Researcher: The surface this binder covers is a largely hydrophobic helical patch, with neighbouring strands and loops, on an OLD protein-like TOPRIM domain-containing protein from Pseudomonadota.

The target sequence: MGDGGKKLFADIDATLASRRGCLFRRIRSYPILVEGDTEHAAFLATIIERQHELADKVTIVRARGKGILLSLVSVLKHFQMDFGIVHDSDAPYNSKGGNNSMWSLNSSIRNAIASARDSGITVRHKVSIPDFERFLGGEEESKDKPLMAYLAILDNAYLGIVVQNMLNDLVYGENHHPFGSGEGETIAQYEILLREKVISWAENNGLSENIKFKGLA

The starting 68-residue minibinder: MSLEELRKYLSPEQAIIFVENIRDFIKSGIIRNREDFMRFVNLLRELFPDVPFNLTPEDYEKFKKEVE

This is the structural model for those sequences.
């Protein structure tokens, strides 16, 4: 086989390798980072009931805390993976009116997302205000939150659609920011906007005087 | 944020959470083979320098079977 034949087979091999790379990319699942088991249960219920095609396309990765979530963003950046992320804002203050350490991590997470985006990764970011259970319209102190979220999705078509819209935003959304195109573009703008959103939520829910939203003053 | 800076948000007891996430990472295709697995283990060693991880390339096959 002459040099022309070797080149032809090399070109065929390169084409097959490119097609395998394309197929490999299509079977690679899209990670969605969630803070806890409640989000995991709600998204699984929604995929099972309403959006079966996502079962093979997404993987819900549970962080079980904002500190772990922050580290998982760094891991996905290291592997150059596009991803969705949803977490609670929490309340600005703790039950004694002092600083809430979980609130303080919001800026750290936003900064980690910005760093991932600067490296060329698409990150779709949503925030539950003040938390995912309240986003679902539930009470703060419900028992068996993951099971109750799952059952609520099964029993309430409106709630199922609300969670489906969040899931679609995390997978397909053109707006990659939690509050709107261009909103919270800097860390300082983001923290101000996030605080305004949480305080507005508190006012609309009759909680303006609650220590967790008012703080010590 | 560097891996060293991330350590201030972590305790050694939380290392198990990342080990449990290996299954999700294999399922998602983040960890595709033994090389990817060891890259992840090396990140864990950076995040938890005081935790003696006993994870070898062969352990990838154990986790892969668990997600089948």
């Amino acid at each position: 086989m002459g040099d022309g034949g070797k080149k032809l087979f090399a070109d065929i091999d390169a084409t097959l390798a490119s097609r395998r790379g394309c197929l490999f990319r299509r079977i690679r699942s899209y990670p969605i980072l969630v803070e806890g088991d409640t989000e995991h249960a709600a998204f699984l219920a929604t995929i099972i009931e309403r959006q079966h095609e996502l079962a093979d396309k997404v993987t819900i990765v549970r962080a079980r805390g904002k500190g772990i979530l922050l580290s998982l963003v760094s891991v996905l950046k290291h592997f150059q993976m596009d991803f969705g992320i949803v977490h609670d804002s929490d309340a600005p203050y703790n039950s004694k009116g002092g600083n809430n350490s979980m609130w303080s991590l919001n800026s750290s997470i936003r900064n980690a997302i910005a760093s991932a985006r600067d490296s060329g990764i698409t990150v779709r970011h949503k925030v539950s205000i003040p938390d995912f259970e309240r986003f679902l319209g539930g009470e703060e102190e419900s028992k068996d939150k993951p099971l109750m979220a799952y059952l609520a999705i099964l029993d309430n078509a409106y709630l199922g659609i609300v969670v489906q819209n969040m899931l679609n935003d995390l997978v397909y959304g053109e707006n990659h920011h939690p509050f709107g195109s261009g909103e919270g573009e800097t860390i300082a703008q983001y923290e101000i906007l996030l605080r305004e959103k949480v305080i507005s939520w508190a006012e609309n829910n009759g909680l303006s005087e609650n220590i967790k939203f008012k703080g010590l003053a | 944020m560097s891996l060293e800076e991330l350590r201030k948000y972590l305790s050694p007891e939380q290392a198990i959470i990342f080990v449990e996430n290996i299954r999700d990472f294999i399922k998602s295709g983040i960890i595709r083979n033994r090389e990817d697995f060891m890259r992840f283990v090396n990140l864990l060693r950076e995040l938890f320098p005081d935790v003696p991880f006993n994870l070898t390339p062969e352990d990838y096959e154990k986790f892969k079977k668990e997600v089948e």

Modeller: Structures and outcomes here are all computed, with nothing measured in a lab. Each round applies swaps to the template, the best design so far.

Researcher: Binder Y9, in helix 1, lies against target L70 and L105. True or false: Y9→F costs some binding.

Modeller: False; predicted binding is retained, and the template stays. Phenylalanine touches both leucines too, suggesting the hydroxyl adds little.

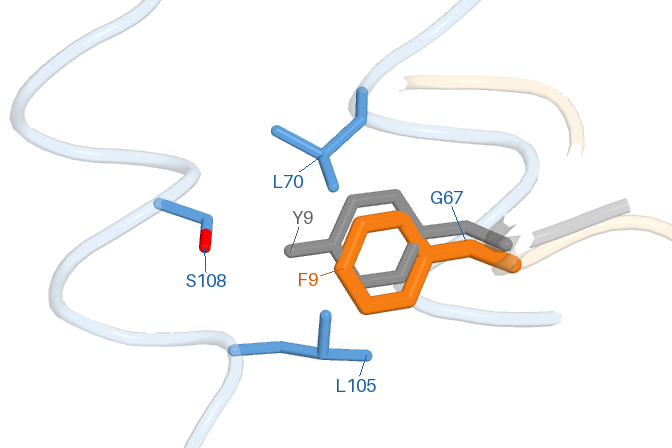
Y9→F near target L70 and L105, with the old side chain gray, the new one orange and target residues blue. Dashes in these pictures mark polar contacts in a single prediction; the text counts only contacts that most of the models share.

Researcher: In helix 2, F18 contacts target I68, S71 and L72, while loop residue I30 meets target P31, L76, F79 and M81. Is F18→I + I30→Y beneficial?

Modeller: No, it is predicted to be detrimental. No reliable pose emerges; isoleucine may underfill one site, or tyrosine crowd the other.

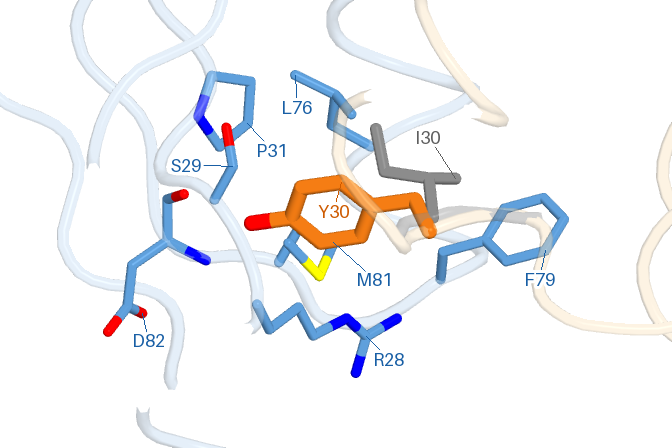
I30→Y among target P31, L76, F79 and M81.

Researcher: Binder S28, ending helix 2, touches target T59 and shares a backbone hydrogen bond with target S29. The binder's loop residue R32 sits near the like-charged target R28. Does S28→H + R32→D outperform the template?

Modeller: No, it underperforms in the prediction, with its placement uncertain. Aspartate should relieve the repulsion, so histidine's bulk is a suspect, but neither swap is isolated.

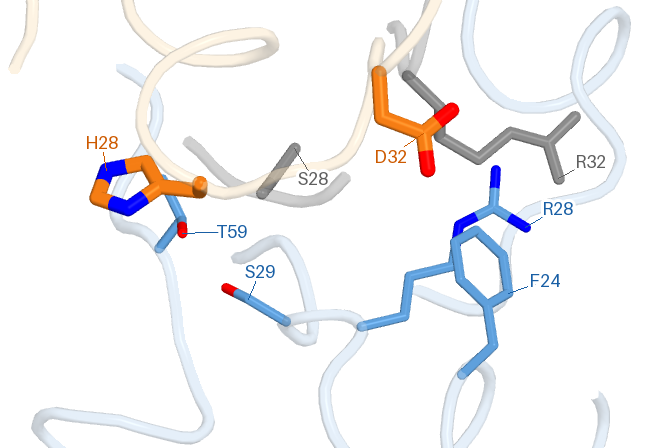
S28→H + R32→D near target R28, S29 and T59.

Researcher: Is the target bound less tightly after I30→L alone, beside its L76, F79 and M81?

Modeller: Yes, less tightly, as modelled. The pose is unresolved, though side-chain shape seems to matter in this setting.

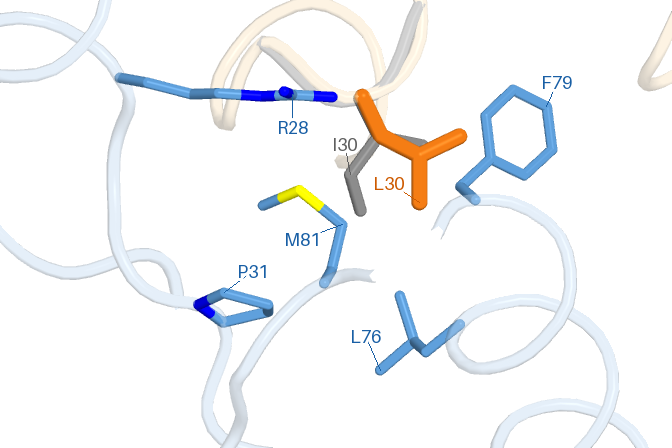
I30→L beside target L76, F79 and M81.

Researcher: E20, in helix 2, forms a salt bridge with target R64. Is E20→F an improvement or a regression?

Modeller: A predicted regression. No dependable structure results, but losing the charge pair is a plausible cause.

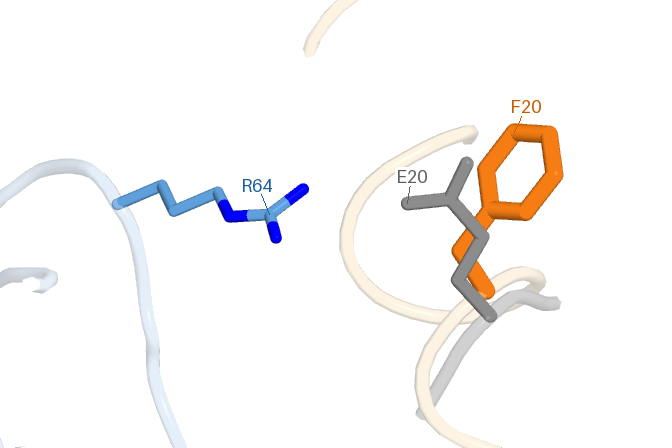
E20→F beside target R64.

Researcher: I need a binder at least as good as the template. Does F18→L + S28→T, facing target I68 and T59 respectively, clear that bar?

Modeller: Yes, it matches the template's predicted binding without replacing it. L18 loses target I68, while T28 adds target P31 and binder N21 gains a hydrogen bond to target R62's backbone. Gains and losses may cancel.

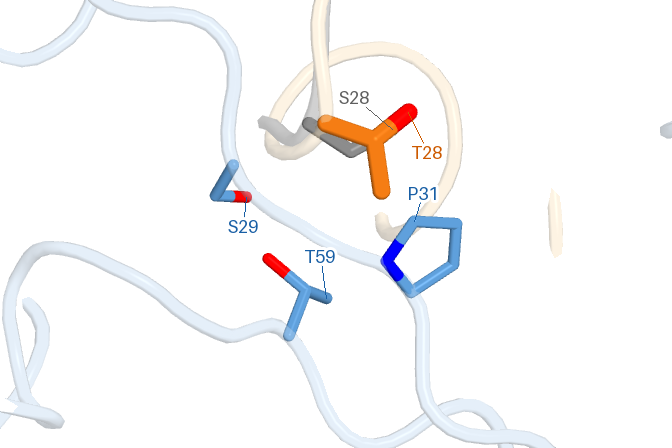
S28→T near target S29, P31 and T59.

Researcher: The binder's first residue grazes target S108, and S28 still meets target S29 and T59. True or false: M1→R + S28→T costs binding.

Modeller: False; predicted binding rises greatly, and this becomes the template. R1 has no stable contact, while T28 rests against target P31 and T59, perhaps helped by its extra methyl. The pose also shifts, bringing binder L3 and L6 onto target V75, so credit is hard to divide.

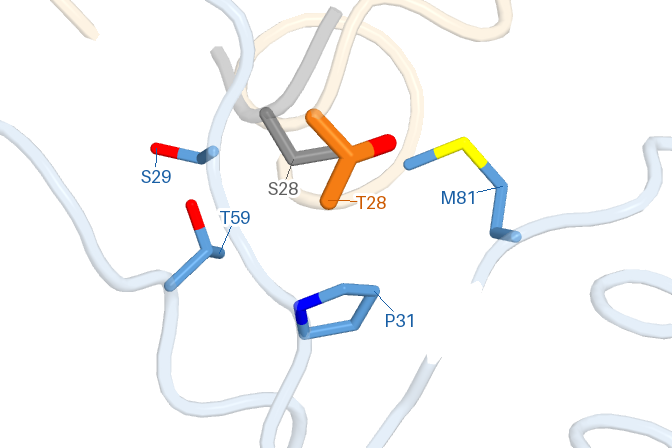
S28→T among target S29, P31, T59 and M81.

Researcher: Loop residue L10 now touches target S71, and I30 touches target F79 and M81. Can L10→Y + I30→E be regarded as beneficial?

Modeller: No, the computed effect is highly detrimental, leaving no trustworthy pose. A charge in that hydrophobic pocket is probably costly, though tyrosine may contribute.

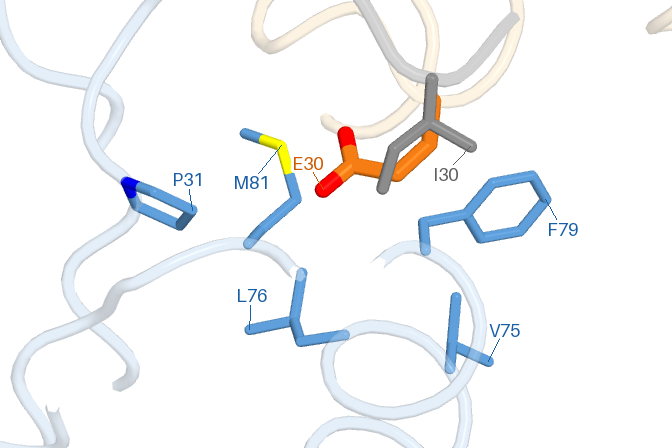
I30→E among target L76, F79 and M81.

Researcher: E5, in helix 1, brushes target S74. N21, in helix 2, hydrogen-bonds to target R62's backbone and touches target L72. Is it correct that E5→D + N21→R outperforms the template?

Modeller: Incorrect; it is predicted to underperform badly and cannot be placed reliably. Arginine may be too long for asparagine's site, but aspartate's share is unknown.

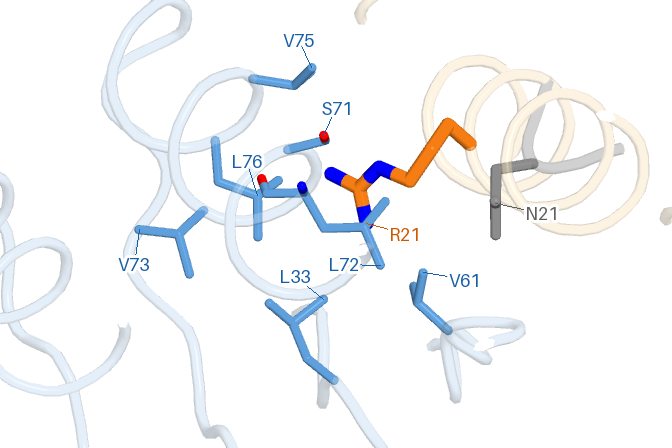
N21→R near target V61, L72 and V75.

Researcher: Binder R1 has no settled partner, and I30 still meets target F79 and M81. Is binding looser after R1→M + I30→L?

Modeller: No, it is modelled as tighter, making this the template. M1 reaches target L70, L30 adds target L76, and a pose shift returns binder Y9 to target L105. Since I30→L hurts the starting design, its value may depend on T28, the only difference between that variant and this one.

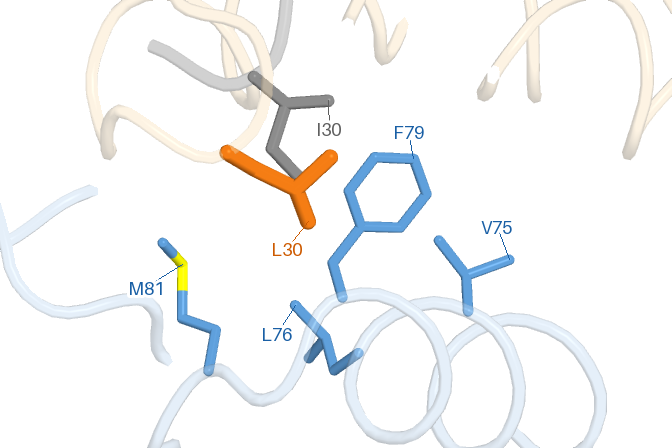
I30→L among target V75, L76, F79 and M81.

Researcher: Y9 covers target L70 and L105, and D24, in helix 2, lies against target strand residues T59 and V61. Is Y9→A + D24→E an improvement or a regression?

Modeller: A large predicted regression. A9 makes no lasting contact, and E24 keeps target T59 but loses V61. Either loss of packing could be responsible.

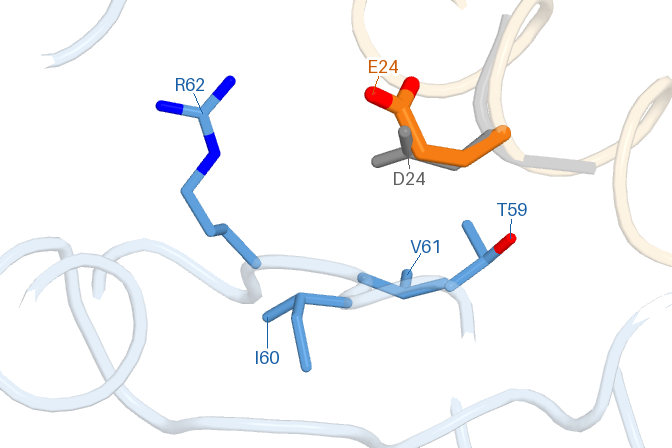
D24→E along target T59, I60, V61 and R62.

Researcher: F40, in helix 3, contacts target V75. Is F40→Y at least as good as the template?

Modeller: Yes, it surpasses it in predicted binding and becomes the template. Y40 keeps target V75 and adds F79, probably covering that helix more fully.

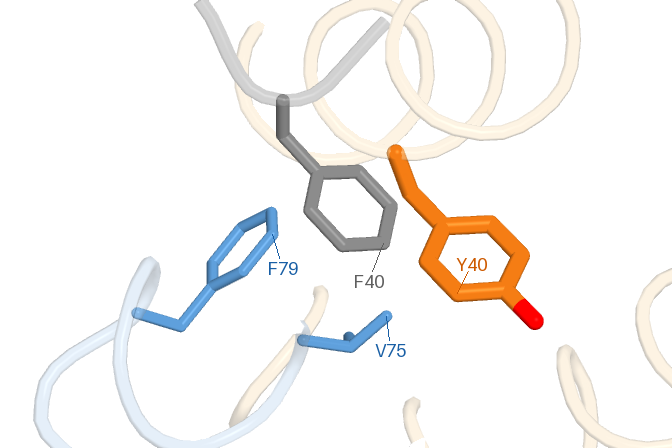
F40→Y beside target V75 and F79.

Researcher: K27, in helix 2, hydrogen-bonds through its backbone to target S29. True or false: K27→R costs binding.

Modeller: False; computed binding holds, and the template stays. The same bonds form, presumably because they don't involve the swapped side chain.

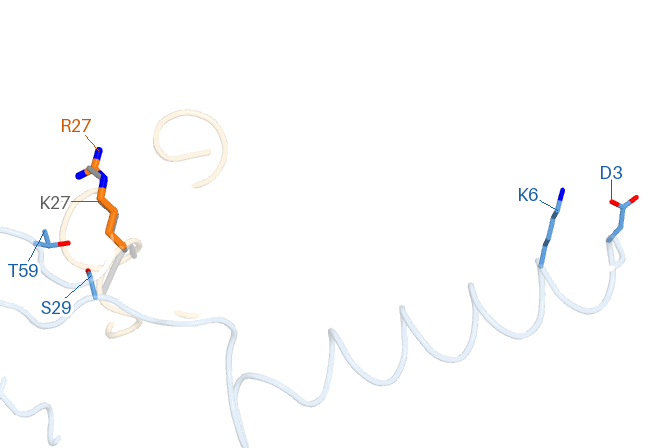
K27→R near target S29 and T59.

Researcher: F18 rests on target I68, S71 and L72, while loop residue G29 skims target R28 and M81. Is F18→I + G29→N beneficial?

Modeller: No, it is predicted to be very detrimental, with no clear pose. Both F18→I variants fare poorly, hinting that isoleucine fits badly, although losing glycine could also strain the loop.

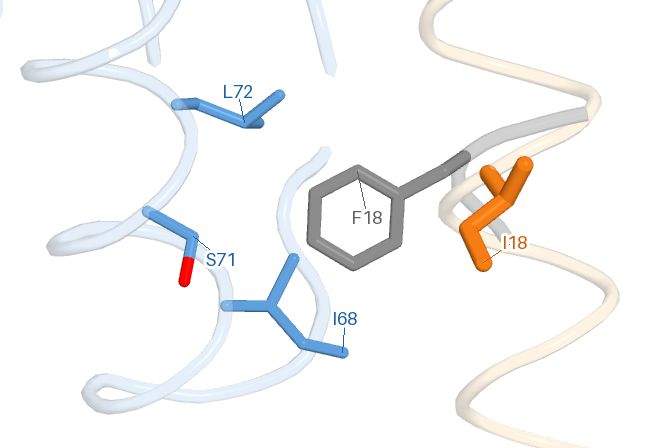
F18→I against target I68, S71 and L72.

Researcher: Does D24→T, at the contact with target T59 and V61, outperform the template?

Modeller: No, it falls far behind in the prediction. Threonine only grazes the strand, and binder K27 loses its backbone-to-backbone bond with target S29. Aspartate's shape seems to help seat this end of the helix.

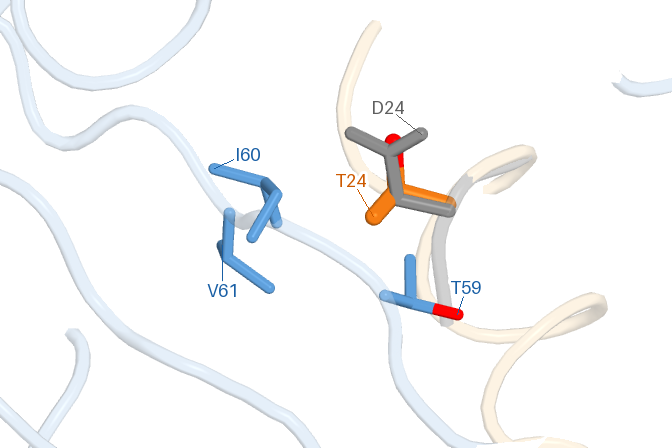
D24→T along target T59, I60 and V61.

Researcher: L6, in helix 1, touches target L70 and S71, and I17, in helix 2, touches target I68. Is the target held less tightly after L6→V + I17→V?

Modeller: Yes, weaker binding is expected. V17 keeps its partner, but V6 loses target L70, suggesting that reach matters.

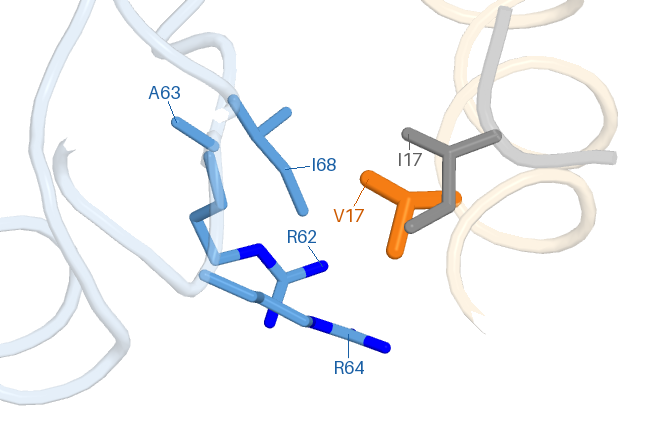
I17→V near target R64 and I68.

Researcher: Binder R32 presses against target R28 despite their like charges. Is R32→K an improvement or a regression?

Modeller: Neither; predicted binding is on par, so the template stands. Lysine makes no steady contact, and reduced repulsion may offset the lost packing.

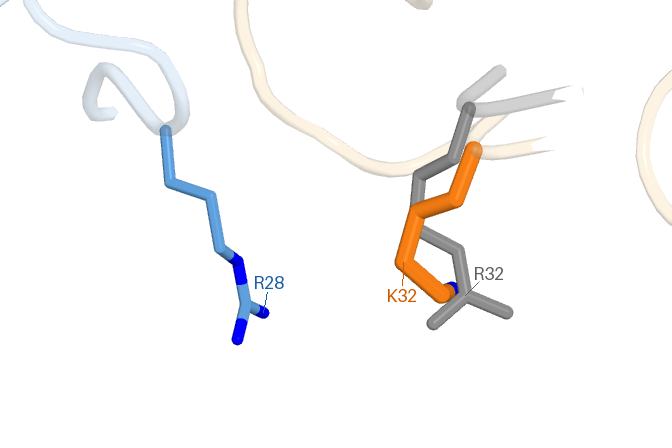
R32→K beside target R28.

Researcher: Which design ranks best overall?

Modeller: The one carrying S28→T + I30→L + F40→Y, with a confidently modelled interface and far better predicted binding than the start: MSLEELRKYLSPEQAIIFVENIRDFIKTGLIRNREDFMRYVNLLRELFPDVPFNLTPEDYEKFKKEVE

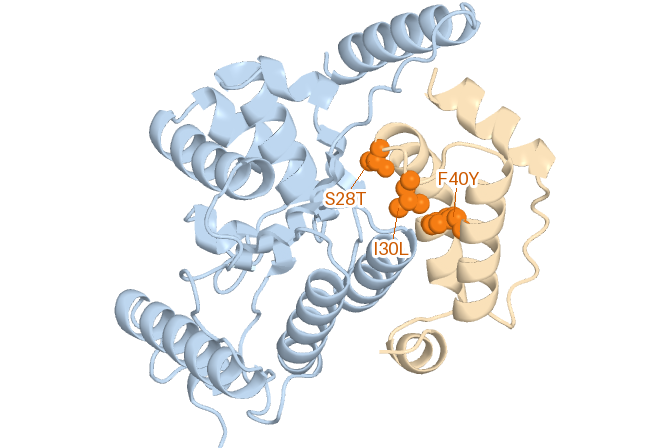
The final complex, with the target pale blue, the binder pale orange and side chains differing from the start as orange spheres.

Researcher: What does this target want from a binder?

Modeller: The predictions favor broad hydrophobic cover. That means leucine at binder position 6 and an aromatic ring at 9 over target L70, phenylalanine at 18 over target I68 and L72, and tyrosine at 40 across target V75 and F79. They favor aspartate at 24 along the target's strand, and threonine at 28 together with leucine at 30 around target P31, L76 and M81. Binder positions 27 and 32 accept lysine or arginine.

They disfavor phenylalanine at 20, threonine at 24, and leucine at 30 while 28 is serine. Less certainly, because the swaps come in pairs, they argue against shrinking the hydrophobic contacts, arginine at 21, and a charged or aromatic side chain at 30.